Scientist: How does a nanobody grip a surface where acidic side chains and polar amides sit among hydrophobic patches, largely on strands? That is the problem posed by this site on the outer-membrane lipoprotein carrier protein of a Gammaproteobacteria bacterium.

The target is: MCNSFRSLLRHAGLLLCLWPGLAAQAGSDNLVGRYFADLRSFHAQFVQTVVDSNGEQVQDSKGEVWIEKPGRFRWDYRTPYRQLIVADGKRLWTWDEDLEQATVKTIDEALSSTPAMLLSGFRPLSEVMTWKPLENEDSMQWFSLSPRQADAAVESVRMAFAGGNLSIIEVVDDFGNRTRIVFSDTRRNQPVDPGLFELKLPPGTDIIGAEEP

The starting nanobody is: QVQLQESGGGLVQAGGSLRLSCTTSGFTLSIYAMSWFRQAPGEEREFVGAITVLRGLIWYADSVKGRFTISRDNAKNTFYLQMNSLKTEDTAVYYCAKLDRPNFSSNPENAEYWGQGTQVTVSS

Backbone model:
Amino acid sequence: MCNSFRSLLRHAGLLLCLWPGLAAQAGSDNLVGRYFADLRSFHAQFVQTVVDSNGEQVQDSKGEVWIEKPGRFRWDYRTPYRQLIVADGKRLWTWDEDLEQATVKTIDEALSSTPAMLLSGFRPLSEVMTWKPLENEDSMQWFSLSPRQADAAVESVRMAFAGGNLSIIEVVDDFGNRTRIVFSDTRRNQPVDPGLFELKLPPGTDIIGAEEP
Amino acid sequence: QVQLQESGGGLVQAGGSLRLSCTTSGFTLSIYAMSWFRQAPGEEREFVGAITVLRGLIWYADSVKGRFTISRDNAKNTFYLQMNSLKTEDTAVYYCAKLDRPNFSSNPENAEYWGQGTQVTVSS
Repeated sequence: MCNSFRSLLRHAGLLLCLWPGLAAQAGSDNLVGRYFADLRSFHAQFVQTVVDSNGEQVQDSKGEVWIEKPGRFRWDYRTPYRQLIVADGKRLWTWDEDLEQATVKTIDEALSSTPAMLLSGFRPLSEVMTWKPLENEDSMQWFSLSPRQADAAVESVRMAFAGGNLSIIEVVDDFGNRTRIVFSDTRRNQPVDPGLFELKLPPGTDIIGAEEP
Repeated sequence: QVQLQESGGGLVQAGGSLRLSCTTSGFTLSIYAMSWFRQAPGEEREFVGAITVLRGLIWYADSVKGRFTISRDNAKNTFYLQMNSLKTEDTAVYYCAKLDRPNFSSNPENAEYWGQGTQVTVSS
């Protein structure tokens, strides 16, 4: 049966080798890629919650964030206790006010699935993640992101865009913890004071870390 | 109720290895930093090292860098200290510790929770 149709479908058979199914999704994938390719700086207020693998909420934090690509950011956690996470382009600093302590590591050592590192621009997002559009919900465009490397510290990421602006990022790490960050008062590509990315430590602050072996 | 319990201590010859375990309960291990401290006779507790929730961010005291490795297994609620190339100066009671927040501190006065400790004795 199949061999008898070869002479009848000689011209039609060549046309059936082109399947357009994958072309239909290329347009909707561009929002995440374009947003992060065009992003030079980001400034917002944020609320962060962490829910563990058992479904218990274990953190509820608020603060303000500045990001300037490449590789500079300041996450200022203000509640429930003051903590800074600052990348100055070479090193990652943390500071905890109540502990009077800072830690420092080189950026090459700080590989993480946290929203801070995903938004940081240390590497183009397309080099570490793939993404697919999800159905629009609640007047937002949702995307599912997946790590390219099987050994990545993140299981999955979802992002929501409202009016072309990043509004929500949700991260599930490889231990099942779910971090949700909701941004507000978002400003994109406006000038950022470079002094924000220089951590100035109070006198008496203990500093842990240096060059790693 | 937060509980920490160390195990795996013992007597070992210099140059040998031991692996200490800290079994945890009453909190979500994967979202807290955890620290190892040690106390030699007549000395104050000293920082050995810590691991945070950020993958690959581990700090070590200078005296143990390159010889000790910290890790955790969140599924087993267990925090580890692998000690290699042991020296007689490593003889101490070893403690795991945590704060009441996700951070760590190298200052033992800031730790809120301690295990009972496990003795490590390194003979020449």

Colleague: It has to match both shape and polarity. Every structure and outcome here is computed, with nothing measured in a lab. Numbering runs sequentially along each chain.

Scientist: Would I31F+S105H be considered an affinity-maturing change?

Colleague: No, it sharply erodes predicted affinity. Binder I31 in CDR1 rests against target V58 and N177, while S105 in CDR3 hydrogen-bonds to target Q101. The variant has no reliable pose, so crowding by the larger rings is only a guess.

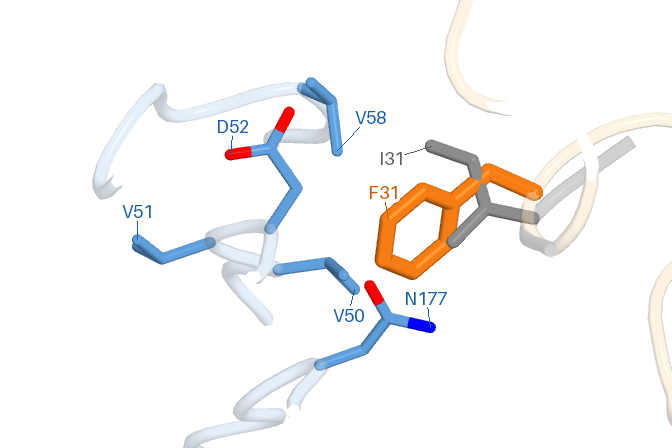
I31F is overlaid on the earlier pose near target D52, V58 and N177, with the old side chain gray, the new orange and the target blue. Throughout, dashed lines are the polar contacts of just the one model drawn; some don't hold up in repeat predictions, and the text doesn't count them.

Scientist: Is the R101Q+S105D variant a stronger or weaker binder than the running best?

Colleague: Much weaker, as modelled. Binder R101 in CDR3 lies against target Y81 and forms salt bridges with target D96 and D98. Removing a positive charge and adding a negative one probably suits that acidic patch poorly, though the variant cannot be placed with confidence.

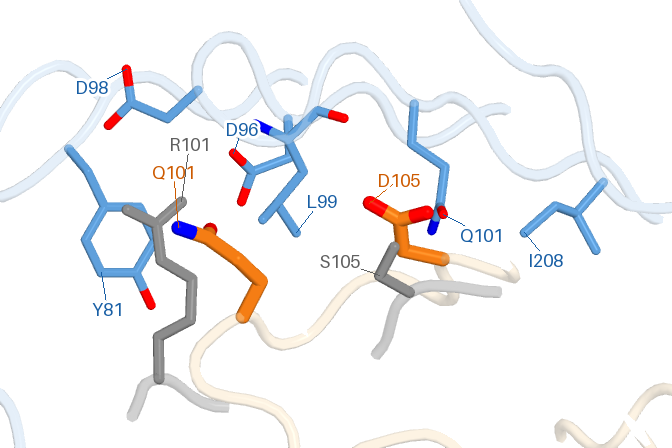
R101Q+S105D is overlaid on the earlier pose near target Y81, D96, D98 and Q101.

Scientist: Tell me whether F104Y leaves binding better or worse.

Colleague: Far worse, in the prediction. Either ring at this CDR3 position contacts target T103 and I208, and the backbone hydrogen bond to target Q101 persists. The contacts don't explain the drop.

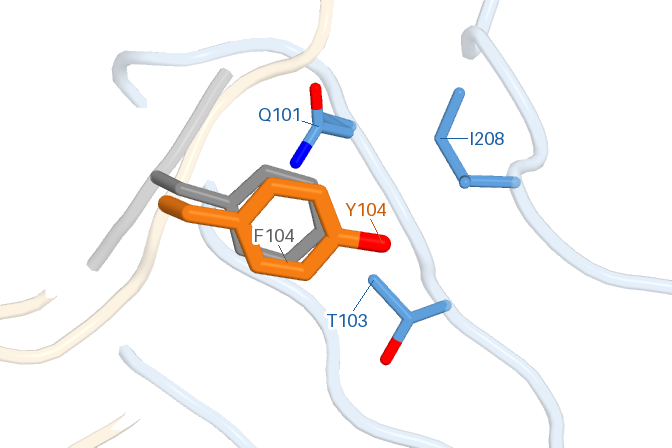
F104Y is shown with target Q101, T103 and I208.

Scientist: Help me understand how L54I+R55E affects recognition of the target.

Colleague: Predicted recognition improves, making this the running best. In CDR2, position 54 only grazes the target before and after. Binder R55 had contact with target A153 and a salt bridge to target D174, whereas E55 just brushes target L111. Binder S105 gains contact with target L99. That salt bridge seems dispensable, but neither edit can take sole credit.

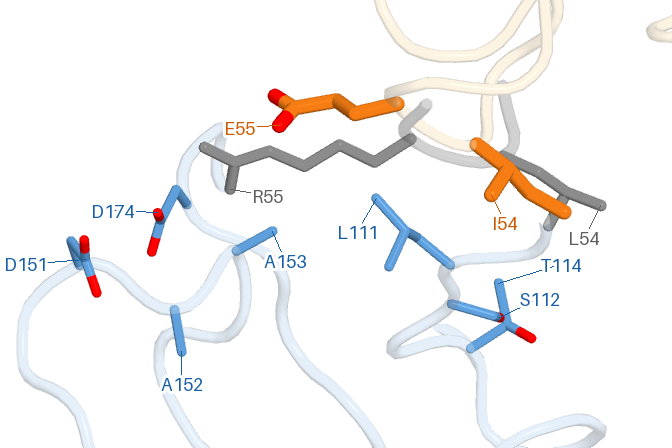
L54I+R55E is shown with target L111, T114, A153 and D174.

Scientist: Weaker or stronger: the binder with L99I?

Colleague: Weaker, by prediction. Both side chains at this CDR3 position touch the target's own L99. Branching closer to the backbone may fit less well, but the contacts show no difference.

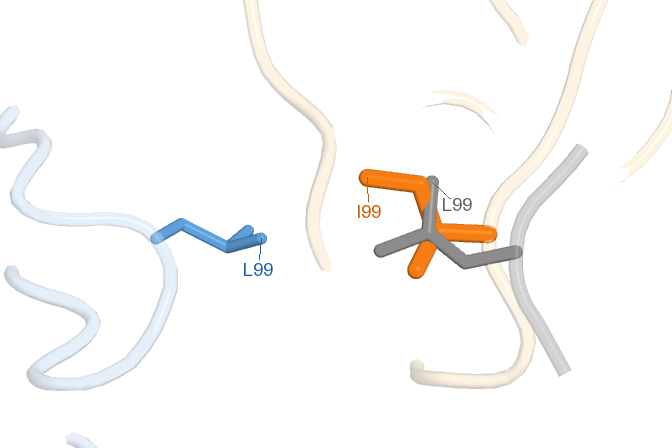
Binder edit L99I is shown beside target L99.

Scientist: Would S106D mature affinity?

Colleague: No, computed affinity falls steeply. Binder S106 in CDR3 hydrogen-bonds to target Q101 and D206. Aspartate keeps the contact with target I208 but loses those bonds and puts its negative charge near D206, which suggests repulsion. Binder I31 also loses contact with target N177.

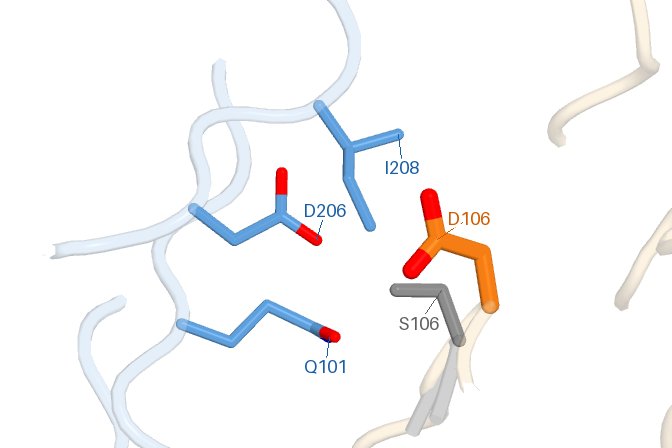
S106D is shown with target Q101, D206 and I208.

Scientist: Is the Y32L+F104I variant stronger or weaker than the running best?

Colleague: Stronger in the prediction, so both edits carry forward. In CDR1, Y32 had no steady contact, while L32 reaches target V58. Binder I104 still meets target T103 and I208, without the backbone bond to target Q101. The pose shifts: binder L29 gains target V58, and binder S30 leaves target F175 and replaces T28 in bonding to target D52. Added hydrophobic contact may help, though this round cannot separate the edits.

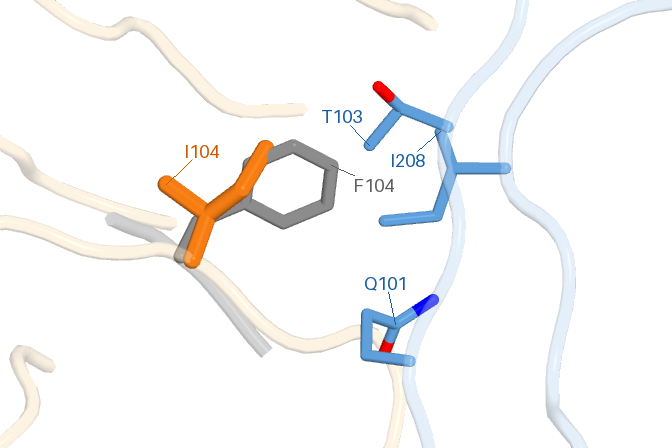
F104I is shown with target Q101, T103 and I208.

Scientist: Does R101Y+S106N leave binding better or worse?

Colleague: Far worse, as modelled, and the pose is different. Binder 101 trades target Y81, L99 and the D98 salt bridge for target I85. Binder 106 leaves target Q101 and I208 and only skims target A152. The pair probably removes anchors that position CDR3.

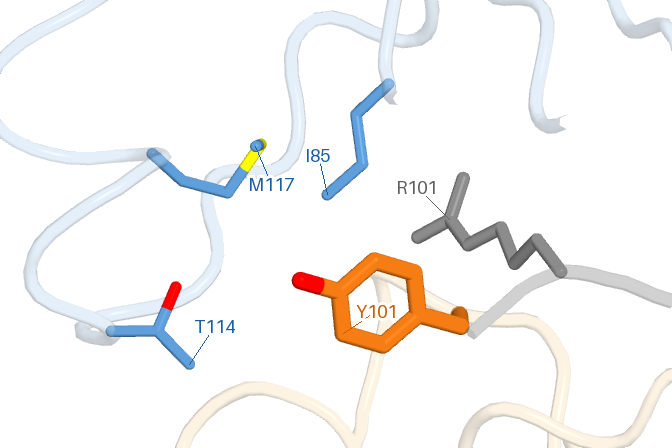
R101Y is shown near target I85, T114 and M117, with the old binder overlaid on the new pose.

Scientist: What does W59Q+L99Y do to recognition?

Colleague: Predicted recognition suffers badly, and no dependable pose emerges. Binder W59 in CDR2 spans target T103, K105 and I208, a surface glutamine probably cannot cover. Tyrosine might also crowd target L99, so the blame is uncertain.

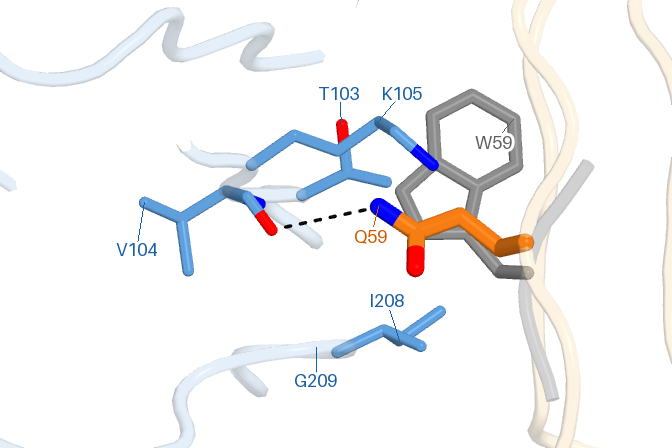
W59Q is shown with target T103, K105 and I208.

Scientist: Weaker or stronger with I54N+R101H?

Colleague: Much weaker, by prediction. Binder I54, now nestled against target V50 and N177, gives way to an asparagine bonded to target Q59. Binder H101 keeps target Y81 and L99 but replaces the salt bridge to target D98 with a hydrogen bond to target D96. The pose shifts, and binder L29 and S30 lose target V58 and D52, respectively. The new hydrogen bonds seem a poor exchange for charge and hydrophobic contact.

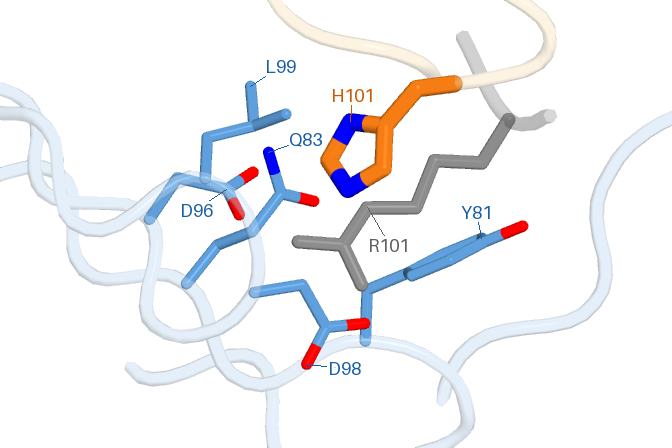
R101H is shown with target Y81, D96, D98 and L99.

Scientist: Would W59D count as affinity-maturing?

Colleague: No, expected affinity drops heavily, with no trustworthy pose. This edit isolates binder W59, suggesting that a small acid cannot replace its broad ring across target T103, K105 and I208.

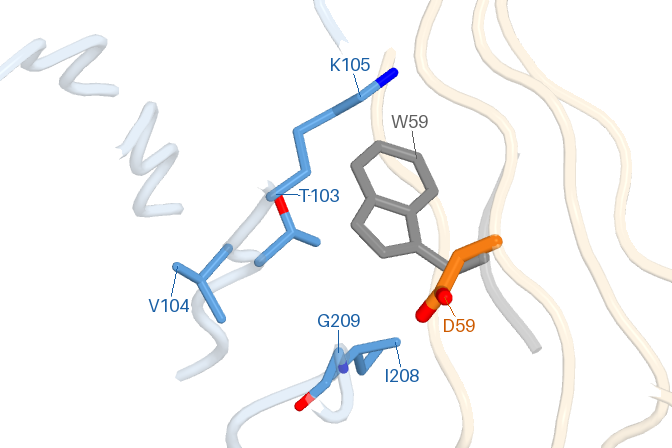
W59D is shown with target T103, K105 and I208.

Scientist: Is I54L+W59D stronger or weaker than the running best?

Colleague: Far weaker, as computed, again without a settled pose. Losing the tryptophan could account for that alone, so we learn little about leucine beside target V50 and N177.

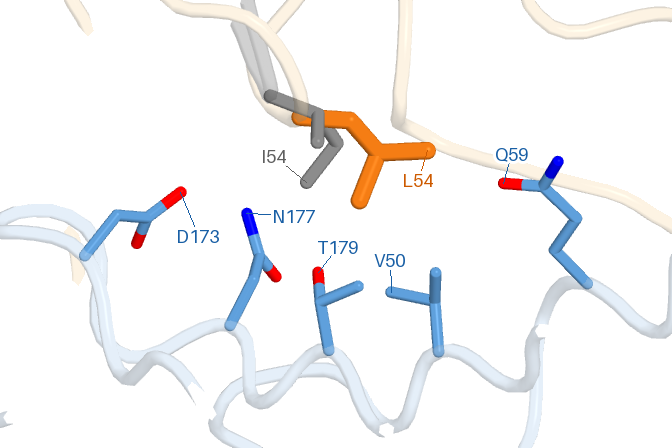
I54L is shown with target V50, Q59 and N177.

Scientist: Tell me whether V53G makes binding better or worse.

Colleague: Better, in the prediction, and it becomes the running best. Binder V53 in CDR2 touched target F175, while glycine makes no lasting contact. Binder S30 now meets F175 and bonds to target N177, T28 takes back the bond to target D52 from S30, and L29 leaves target V58. Removing the side chain may let CDR1 settle more favorably.

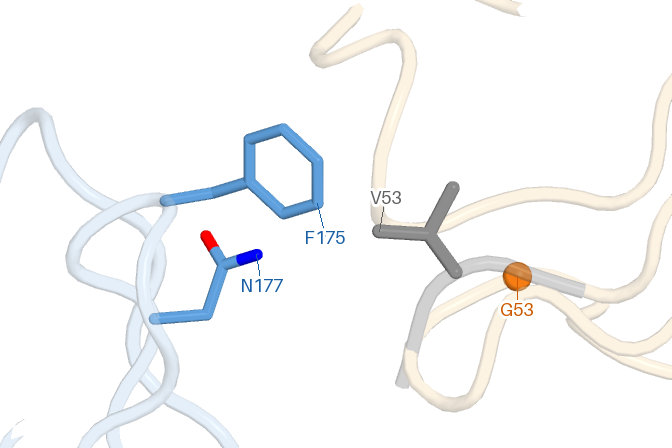
V53G is shown with target F175 and N177.

Scientist: How does P102V+S105L affect recognition?

Colleague: Modelled recognition suffers greatly, leaving the pose uncertain. Binder P102 in CDR3 only brushes target Q59 and Y81, but may hold the loop's shape. Leucine at 105 lacks serine's hydroxyl for bonding to target Q101. Either loss could matter.

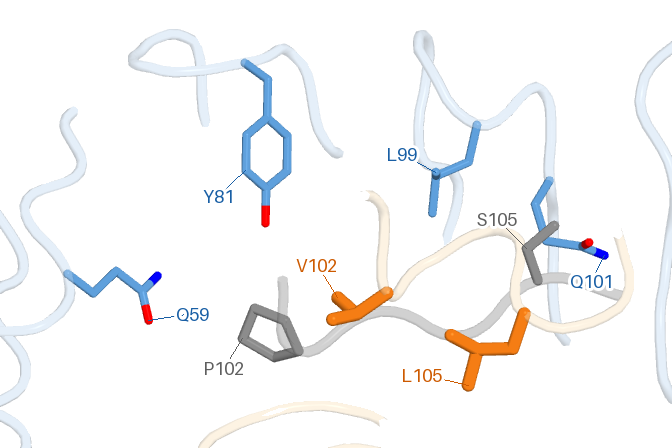
P102V+S105L is overlaid on the earlier pose near target Q59, Y81, L99 and Q101.

Scientist: Weaker or stronger: the binder with W59D+N110F?

Colleague: Much weaker, by prediction. Binder D59 touches target T103 and I208 and forms a salt bridge with target K105, but loses tryptophan's hydrogen bond to the target V104 backbone. In CDR3, F110 still touches target L99 but loses asparagine's bond to its backbone. Elsewhere, binder K65 pairs with target E109 and binder R72 meets target F175, while binder I31 and S105 lose packing against target D52 and Q101, respectively. The new salt bridges apparently cannot repay the losses.

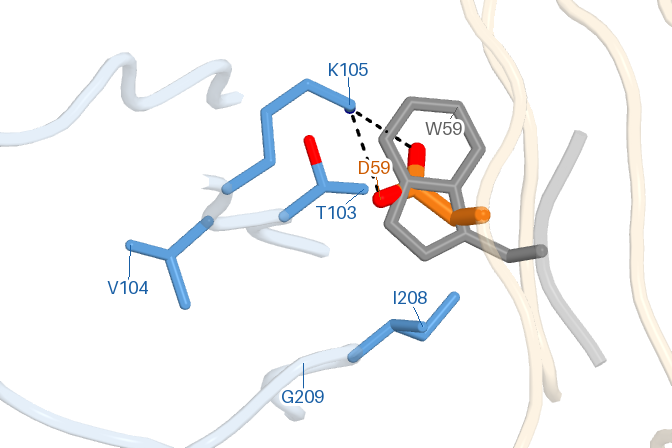
W59D is shown with target T103, V104, K105 and I208.

Scientist: Which design ranks best overall?

Colleague: The one carrying Y32L+V53G+L54I+R55E+F104I, which ranks far above the start and has a confident predicted interface.

Its sequence is: QVQLQESGGGLVQAGGSLRLSCTTSGFTLSILAMSWFRQAPGEEREFVGAITGIEGLIWYADSVKGRFTISRDNAKNTFYLQMNSLKTEDTAVYYCAKLDRPNISSNPENAEYWGQGTQVTVSS

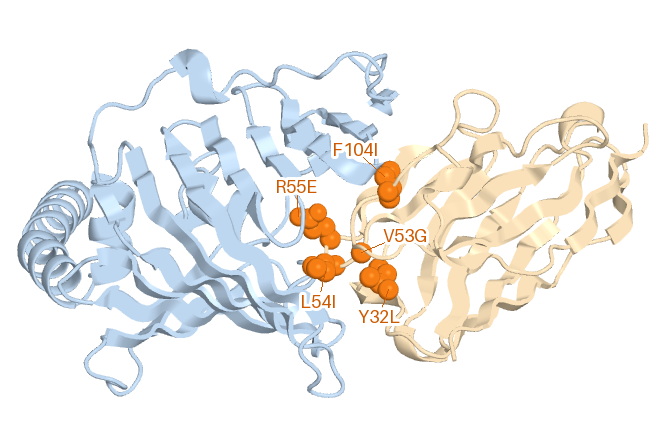
The final complex shows the target in pale blue and the binder in pale orange, with side chains that differ from the start as orange spheres.

Scientist: What does this target want from a binder?

Colleague: In CDR3, the predictions favor a positive R101 facing target D96 and D98, with N103 bonding to target Q83 and D96. They favor small, neutral hydroxyls at 105 and 106 beside target Q101, leucine at 99 and asparagine at 110 against target L99, and a hydrophobic residue such as isoleucine at 104. The evidence for 101, 105, 110 and that isoleucine comes from paired edits, and for 103 from contacts alone.

In CDR2, they favor the broad W59 over target T103, K105 and I208, glycine at 53 and, less certainly, isoleucine at 54 against target V50. In CDR1, T28, S30 and I31 cover target D52, V58, F175 and N177.

They disfavor aspartate at binder 59 or 106, tyrosine at 104 and isoleucine at 99, along with every tested pair that replaces R101 or S105.